A tyrosine stood out from one strand of the binding site, its aromatic ring flanked in sequence by a lysine and an arginine. It belonged to the target, a putative transcriptional modulator of MazE/toxin, MazF, from Nitrososphaerota.

Target sequence: MSSSSSSSYSASQRDIVLVPYPFSDLSQAKYRPAIVISNNTYNRKFKDFIAIPLTSNPNTRDHTIPVTSKEMTSGSLTVASVAKVDKVFSLEQRLVVKRYGQLREDVFDKIRAELIKLIN

The starting design was a helical minibinder of 88 residues: DIDILEPLFGEFIRLSREGKSFDEALRRVRELAASYRGEEAAAARRAFERLARQARRFGPERFPKEALDGDTIDEFFSALIREFLRSQ

The two are predicted to dock like this:
């Protein structure tokens, strides 16, 4: 039987994590890297976190920001990606499969600015 | 541990970018997976074996036209992760 130790992940802002991306139909979960955007006060208080997904599709569209290993302070990504800043979602922290590392703060500032544009 | 999938996924993507056929890229990655030892490696081999059985979803008629298509890369990655977790 699986143990509760599988729920050991604690989200930190700017983490890049592998998650079962929320899907609106009955199909199987699609796993995607995602950036934790919720602040650490939220992350410590609740079982959830708030994130945006990455995709390997480099098509330029509004509200995307490039993310490669160069945009990370630690860790790496196998494939150059873009963050889809408008695709905000929430998820329980226990569902995180692995942590790739953490995004640089200056890159996160661009994500924050883009998020602010979306709700102004 | 799911970390063993990274070099295998990376090798597959590298071969795809070199223009290798889907079948050749998959064969080469299966060979790389077979060179690993231990239970983690066995789980990775099982995941690729199951993905190979789903090859028609990612197979030759799609692969030559979509070798660098990010959506196809995302689907392949997701399928690999799913099969690896099933083998746990």
């Amino acid at each position: 039987m699986s143990s509760s130790s599988s729920s050991s992940y604690s989200a930190s802002q700017r983490d890049i994590v592998l998650v079962p991306y929320p899907f609106s139909d009955l199909s199987q979960a699609k796993y995607r890297p995602a950036i934790v955007i919720s602040n650490n006060t939220y992350n410590r208080k609740f079982k959830d976190f708030i994130a945006i997904p990455l995709t390997s599709n480099p098509n330029t569209r509004d509200h995307t920001i490039p993310v490669t290993s160069k945009e990370m302070t630690s860790g790496s990504l196998t494939v150059a990606s873009v963050a889809k800043v408008d695709k905000v979602f929430s998820l329980e922290q226990r569902l995180v499969v692995k942590r790739y590392g953490q995004l640089r703060e200056d890159v996160f500032d661009k994500i924050r600015a883009e998020l602010i544009k979306l709700i102004n | 541990d799911i970390d063993i999938l990274e070099p295998l996924f990376g090798e597959f993507i590298r071969l795809s970018r070199e223009g290798k056929s889907f079948d050749e890229a998959l064969r080469r990655v299966r060979e790389l997976a077979a060179s690993y030892r231990g239970e983690e490696a066995a789980a990775a081999r099982r995941a690729f074996e199951r993905l190979a059985r789903q090859a028609r979803r990612f197979g030759p008629e799609r692969f030559p036209k979509e070798a660098l298509d990010g959506d196809t890369i995302d689907e392949f990655f997701s399928a690999l992760i799913r099969e690896f977790l099933r083998s746990q």

All structures and binding effects described here were computed, and experiments might show otherwise.

Binder helix 4 lay against that tyrosine, target Y31, and reached target L18 and T55 to N57. Binder helix 1 met target T78, V79, V97 and K98. Each round made substitutions in the reference, meaning the best binder design so far.

## Round 1: D74E

Binder D74, in helix 4, hydrogen-bonded to target T55 and S56, including the S56 backbone. The D74E variant was predicted to bind far less strongly than the reference. It could not be placed reliably on the target. Glutamate keeps the charge but adds a methylene, which probably carried the carboxylate past its partners.

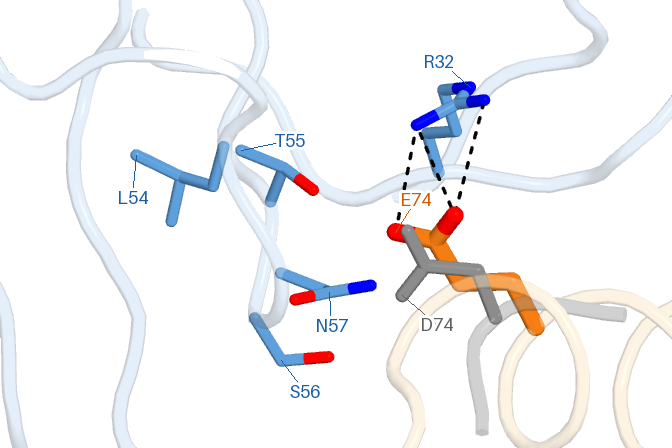
D74E near target T55, S56 and N57, with the old side chain gray, the new one orange and target residues blue. Throughout, dashed lines are the polar contacts of just the one model drawn; the discussion ignores those that don't recur across predictions.

## Round 2: S78R

Arginine replaced binder S78, which sat in helix 4 against target K30 and hydrogen-bonded to the backbone of target Y31. The variant was predicted to underperform the reference by a wide margin. No dependable complex emerged, perhaps because a long, positive side chain could not fit so near the strand and its lysine.

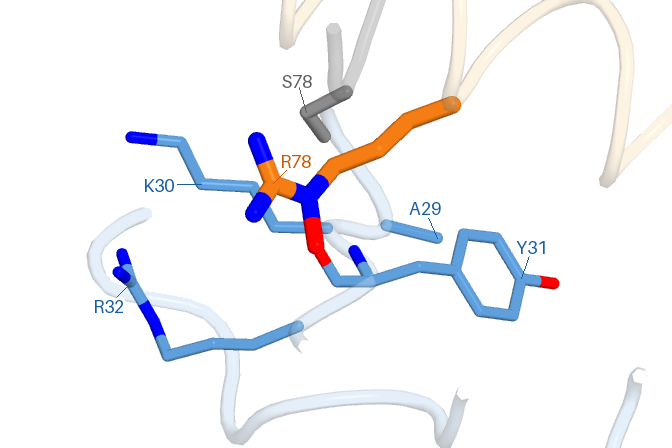
S78R beside target A29, K30, Y31 and R32.

## Round 3: D74A and L85I

D74A removed the carboxylate that bonded to target T55 and S56, while L85I reshaped a helix 4 side chain resting on target Y31. The computed effect was strongly unfavorable. The binder's placement became uncertain. Lost hydrogen bonds were a plausible cause, although the two substitutions were not separated.

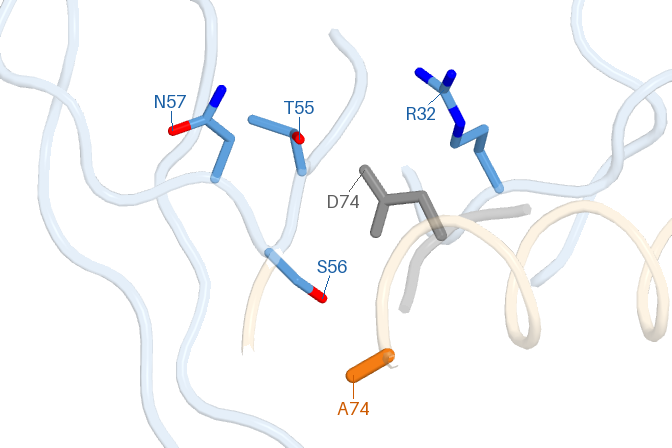
D74A, overlaid on the reference pose, near target R32, T55 and S56.

## Round 4: R17K

Binder R17, in helix 1, only grazed target V79. In silico, R17K looked like a downgrade. The lysine made no lasting target contact, binder E6 gained packing against target Y100, and binder R82 lost its hydrogen bond to target Q28. These indirect shifts did not clearly explain the result.

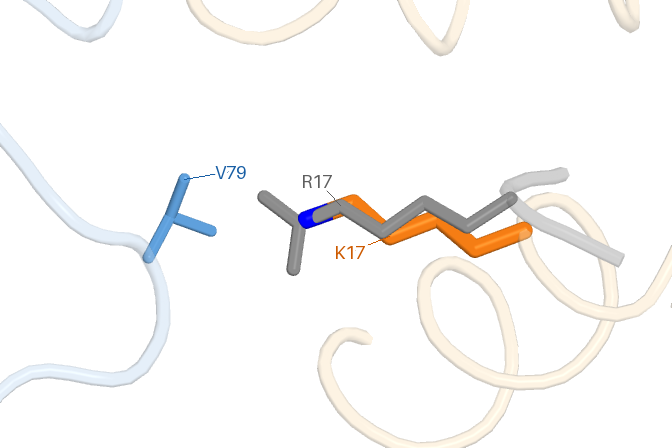
R17K near target V79.

## Round 5: I13Y, D71R and I73L

Binder I13 in helix 1 and I73 in helix 4 both leaned on target V79, with I73 also meeting target S56. Binder D71 hydrogen-bonded to target N57. With I13Y, D71R and I73L, the binder was predicted to grip the target far worse. It found no convincing position. Crowding or the charge reversal could have been responsible, and the starting design remained the reference.

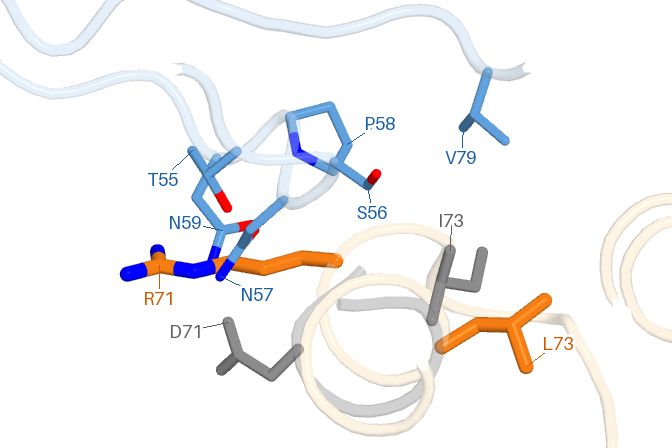
D71R and I73L, overlaid on the reference pose, near target S56, N57 and V79.

## Round 6: A25S, R50I and R57K

A25S in helix 2 and R50I and R57K in helix 3 changed residues without stable target contacts. The variant was predicted to bind more strongly and became the reference. The new side chains also stayed off the target. Binder E6 gained packing on target Y100 and lost its hydrogen bond to target T78, while binder R82 lost its bond to target Q28. Similar shifts had accompanied the decline in round 4, so the contacts did not explain the gain.

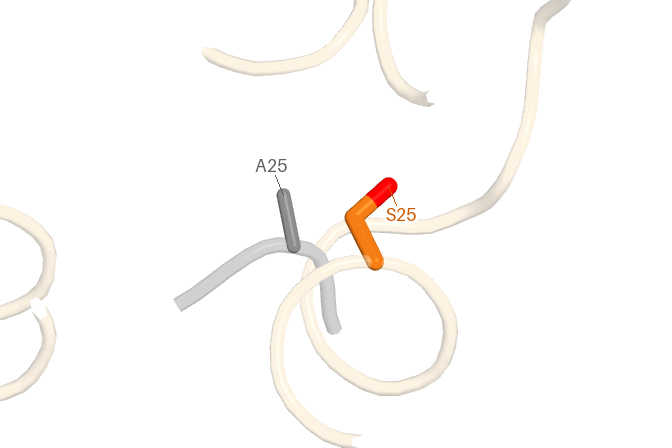
A25S, with no target residue close enough to draw.

## Round 7: E6S and D74W

In the new reference, binder E6 in helix 1 formed a salt bridge with target K98 and hydrogen-bonded to target Y100. Binder D74 paired with target R32 as well as T55 and S56. Carrying E6S and D74W, the binder was predicted to underperform severely. No trustworthy arrangement was found. Two carboxylates had gone, and a bulky indole probably suited the polar site poorly.

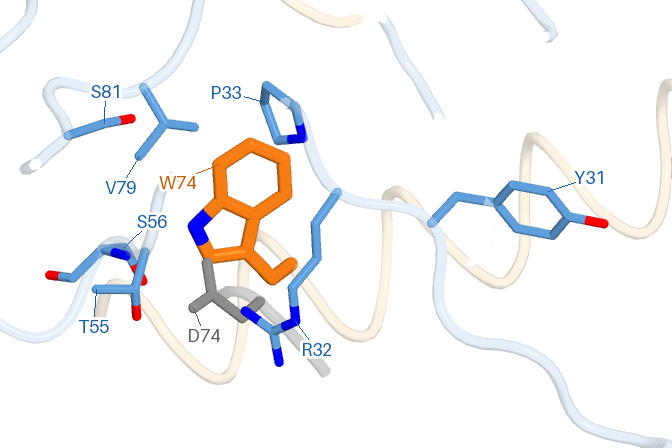
D74W among target Y31, R32, T55 and S56.

## Round 8: E6P

Proline replaced binder E6, the partner of target K98 and Y100. The substitution was predicted to be unfavorable. P6 merely brushed target T78. Binder I13 gained packing on target V79, but binder F9 and D71 lost theirs on target T78 and N57, respectively. Proline could not supply the salt bridge and may also have distorted helix 1.

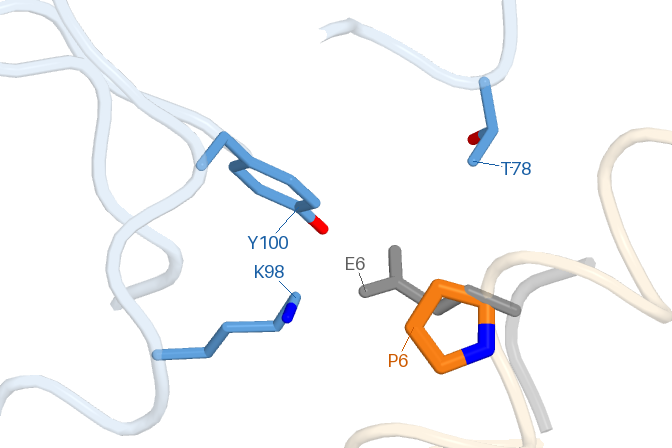
E6P near target T78, K98 and Y100.

## Round 9: F77W

Binder F77, in helix 4, rested on target L18. Checked computationally, F77W appeared to be a step down. Tryptophan still met that leucine, and binder E6 gained a hydrogen bond and packing with target T78. The contacts offered no clear cause, though the larger ring may have fitted less comfortably.

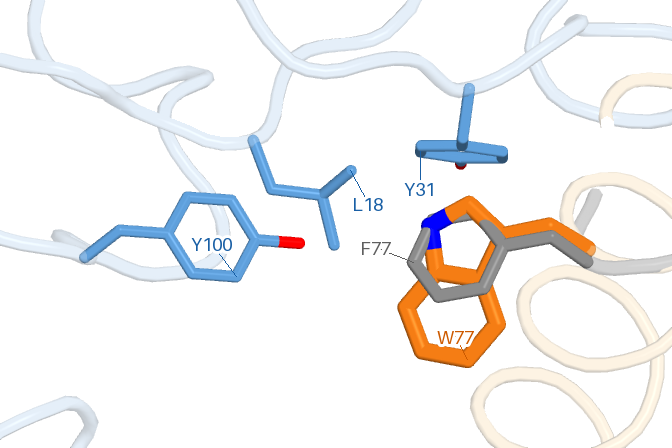
F77W beside target L18, Y31 and Y100.

## Round 10: L85E

Binder L85, near the end of helix 4, lay against target Y31 and V97. With L85E, the modelled grip was about the same, and the reference was kept. Glutamate only skimmed both residues, suggesting that the leucine's packing contributed little.

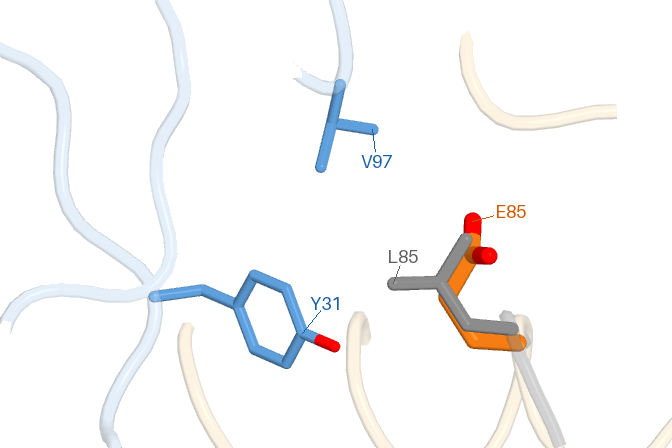
L85E near target Y31 and V97.

## Round 11: L85Q

L85Q put a neutral amide in place of the same leucine on target Y31 and V97. This variant was expected to bind about as strongly as the reference, which was retained. Glutamine also made only glancing contact. The position apparently accepted polar side chains with or without charge, perhaps because they could reach solvent.

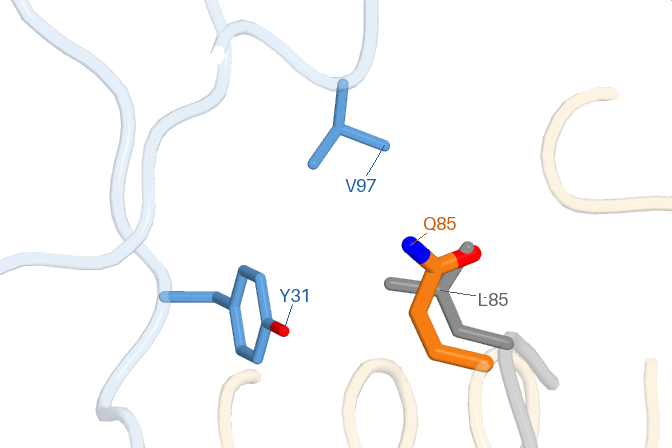
L85Q near target Y31 and V97.

## Round 12: D74T

Threonine replaced binder D74, the partner of target R32, T55 and S56. The binder was predicted to underperform the reference. T74 scarcely reached target Y31, R32 and S56. Binder F9 and I73 lost their packing on target V79, although binder E6 regained its hydrogen bond to target T78. A short side chain with one hydroxyl seemed unable to reproduce the carboxylate's network.

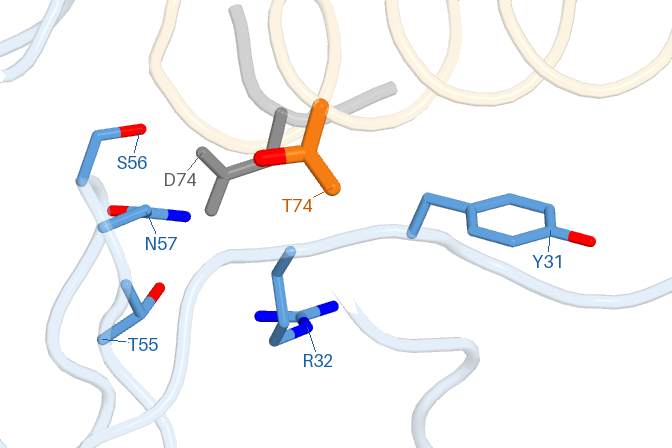
D74T near target Y31, R32, T55 and S56.

## Round 13: I2F and D74N

I2F enlarged a helix 1 residue lying against target K98, and D74N neutralized the aspartate held by target R32, T55 and S56. The predicted effect was highly unfavorable. The complex was no longer well defined. Asparagine is close to aspartate in shape, which hinted that charge mattered, but the phenylalanine could also have done harm.

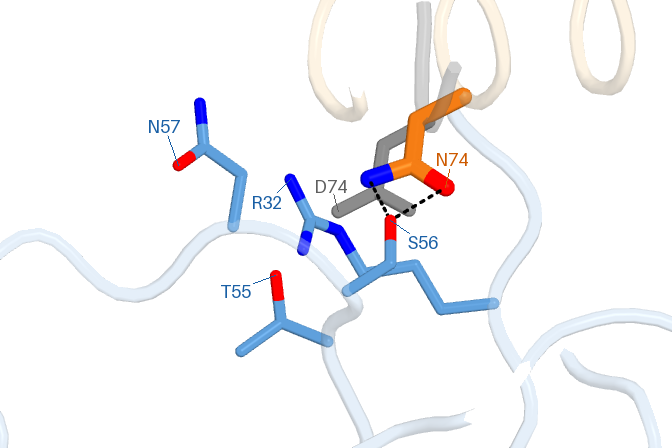
D74N near target R32, T55, S56 and N57.

## Round 14: E6D, D71E and L85V

E6D shortened the binder's link to target K98 and Y100, D71E lengthened its link to target N57, and L85V trimmed the residue on target Y31 and V97. In silico, the combination looked like a downgrade. D6 kept the salt bridge but lost target Y100, E71 had no persistent contact, and V85 only grazed target Y31. Binder F9 also left target T78. Since position 85 had tolerated other changes, the altered reach of the acids was the likelier cause, though unproven.

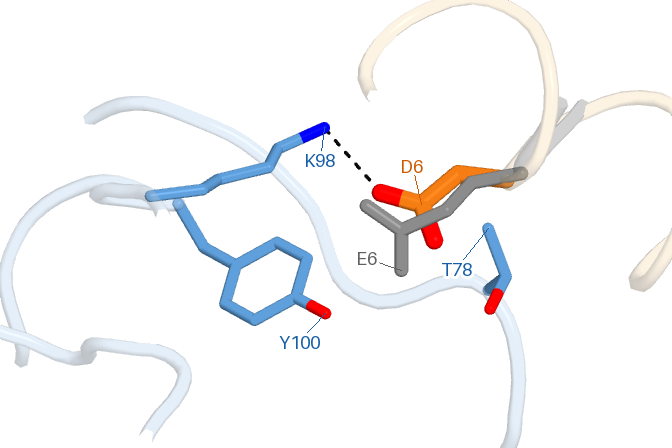
E6D near target T78, K98 and Y100.

## Round 15: I2Q, E6T and I81K

Binder I2 and E6 both contacted target K98, and binder I81 in helix 4 nestled against target L18 and Y31. With I2Q, E6T and I81K, the predicted grip was much worse. No reliable binding mode remained. Burying a lysine against nonpolar groups is usually costly, but that effect could not be separated from the helix 1 changes.

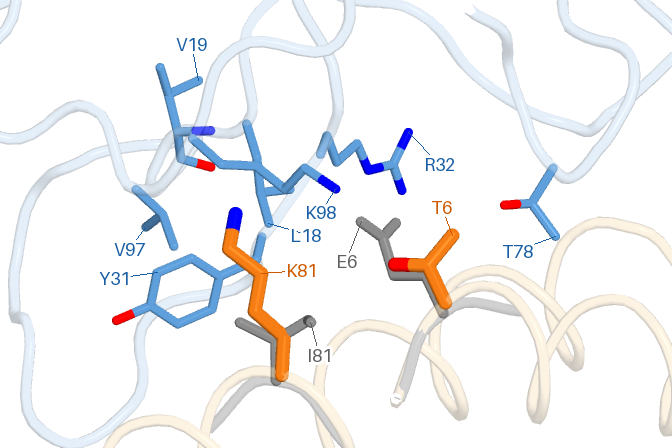
E6T and I81K, overlaid on the reference pose, near target L18, Y31, T78 and K98.

## Round 16: E49R

E49R reversed the charge of a helix 3 residue that made no sustained contact with the target. The variant was predicted to bind more strongly and was carried forward as the reference. R49 did not engage the target either, so the contacts gave no explanation. An effect within the binder's own fold was possible.

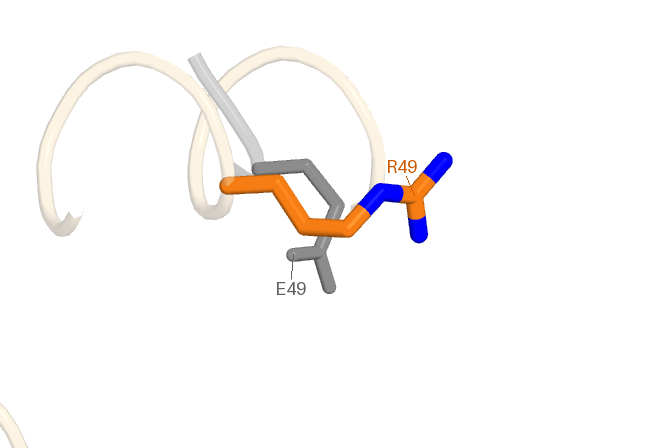
E49R, with no target residue close enough to draw.

## Round 17: G70S

Serine replaced binder G70, which lightly touched target S56 and N57 from helix 4. The variant was computed to fall far short of the reference. Its position on the target was unresolved. There may have been no room for a side chain, or the backbone may have needed a conformation that favors glycine.

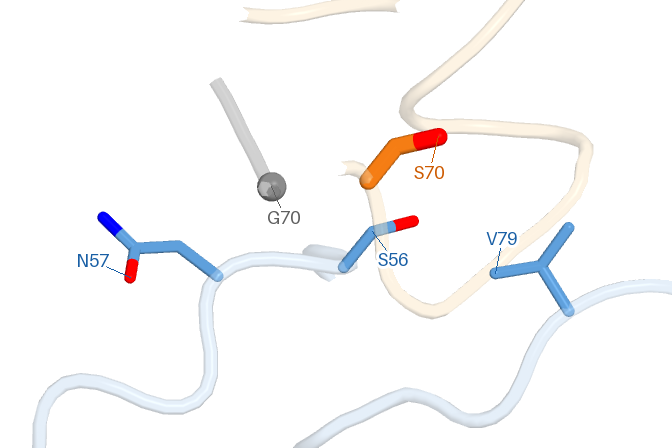
G70S, overlaid on the reference pose, near target S56, N57 and V79.

## Round 18: P7E and F76L

P7E replaced a helix 1 proline that brushed target T78, and F76L changed a helix 4 residue with no regular target contact. The pair was predicted to be favorable, and both entered the reference. Neither new residue held on to the target. Binder D71 lost its packing on target N57, and binder D74 lost its salt bridge with target R32. These losses did not account for the gain, which might have reflected a more regular helix 1 or altered internal packing.

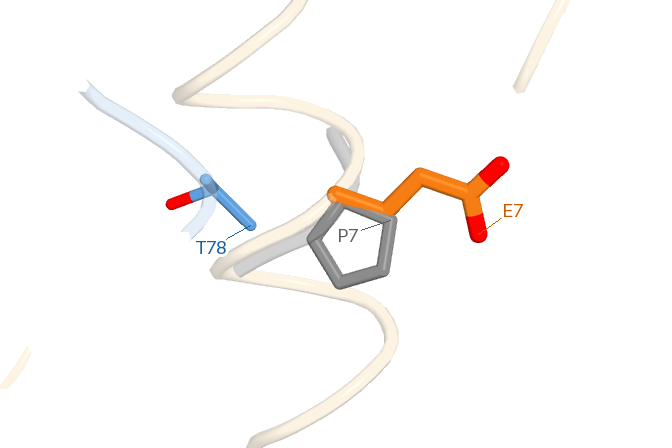
P7E near target T78.

## Round 19: D74S

Binder D74 still hydrogen-bonded to target T55 and S56 and lay against both. Evaluated in silico, D74S looked like a major downgrade, and the reference stood. Serine hardly reached target S56. The backbone of binder G70 gained a hydrogen bond to that residue, while binder I73 shifted from it to target V79. Binder F9 and L85 lost packing on target V79 and V97, respectively. As with threonine, a hydroxyl seemed a poor replacement for the carboxylate.

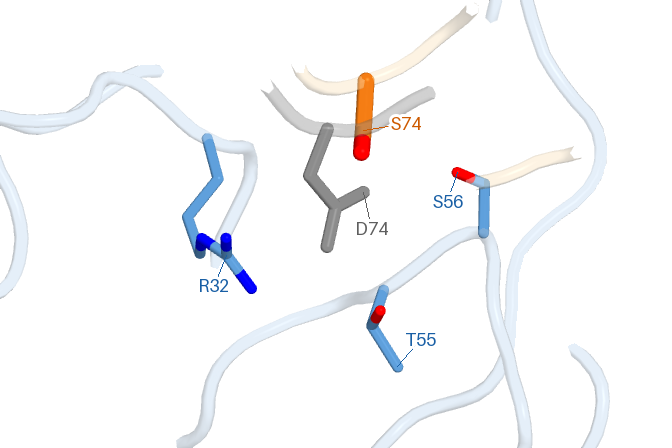
D74S near target R32, T55 and S56.

## The final design

The best design was the reference established in round 18: DIDILEELFGEFIRLSREGKSFDESLRRVRELAASYRGEEAAAARRAFRILARQARKFGPERFPKEALDGDTIDELFSALIREFLRSQ

It carried P7E, A25S, E49R, R50I, R57K and F76L, and was predicted to bind far better than the starting design, with a confidently modelled interface. None of the substituted residues made steady contact with the target.

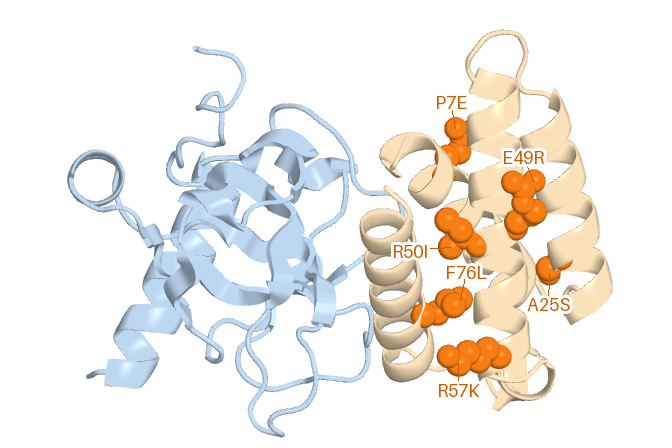
The final complex, with the target pale blue, the binder pale orange and side chains that differ from the start as orange spheres.

## What the target wanted from a binder

The predictions most clearly favored aspartate at binder position 74, hydrogen-bonded to target T55 and S56. Both length and charge appeared to matter, since glutamate, threonine and serine each fared worse as single substitutions. Elsewhere in helix 4, the predictions preferred glycine to serine at 70, serine to arginine at 78 beside the backbone of target Y31, and phenylalanine to tryptophan at 77 on target L18. Binder I73 and I81 supplied nonpolar packing, although they, like D71, were changed only in combinations. Binder E75 paired with target K30, and binder R82 bonded to target Q28 and A29, but neither was varied.

In helix 1, the predictions favored glutamate at position 6, long enough to reach both K98 and Y100 of the target. It was accompanied by binder D3 on target K98 and binder F9 on target V79. Binder position 85 was more permissive, accepting glutamate or glutamine.

The changes to avoid were replacement of binder D74, added bulk at 70, 77 or 78, proline at 6, and possibly a buried charge at 81. The predicted gains came from keeping the interface side chains and changing residues outside the interface or at its edge.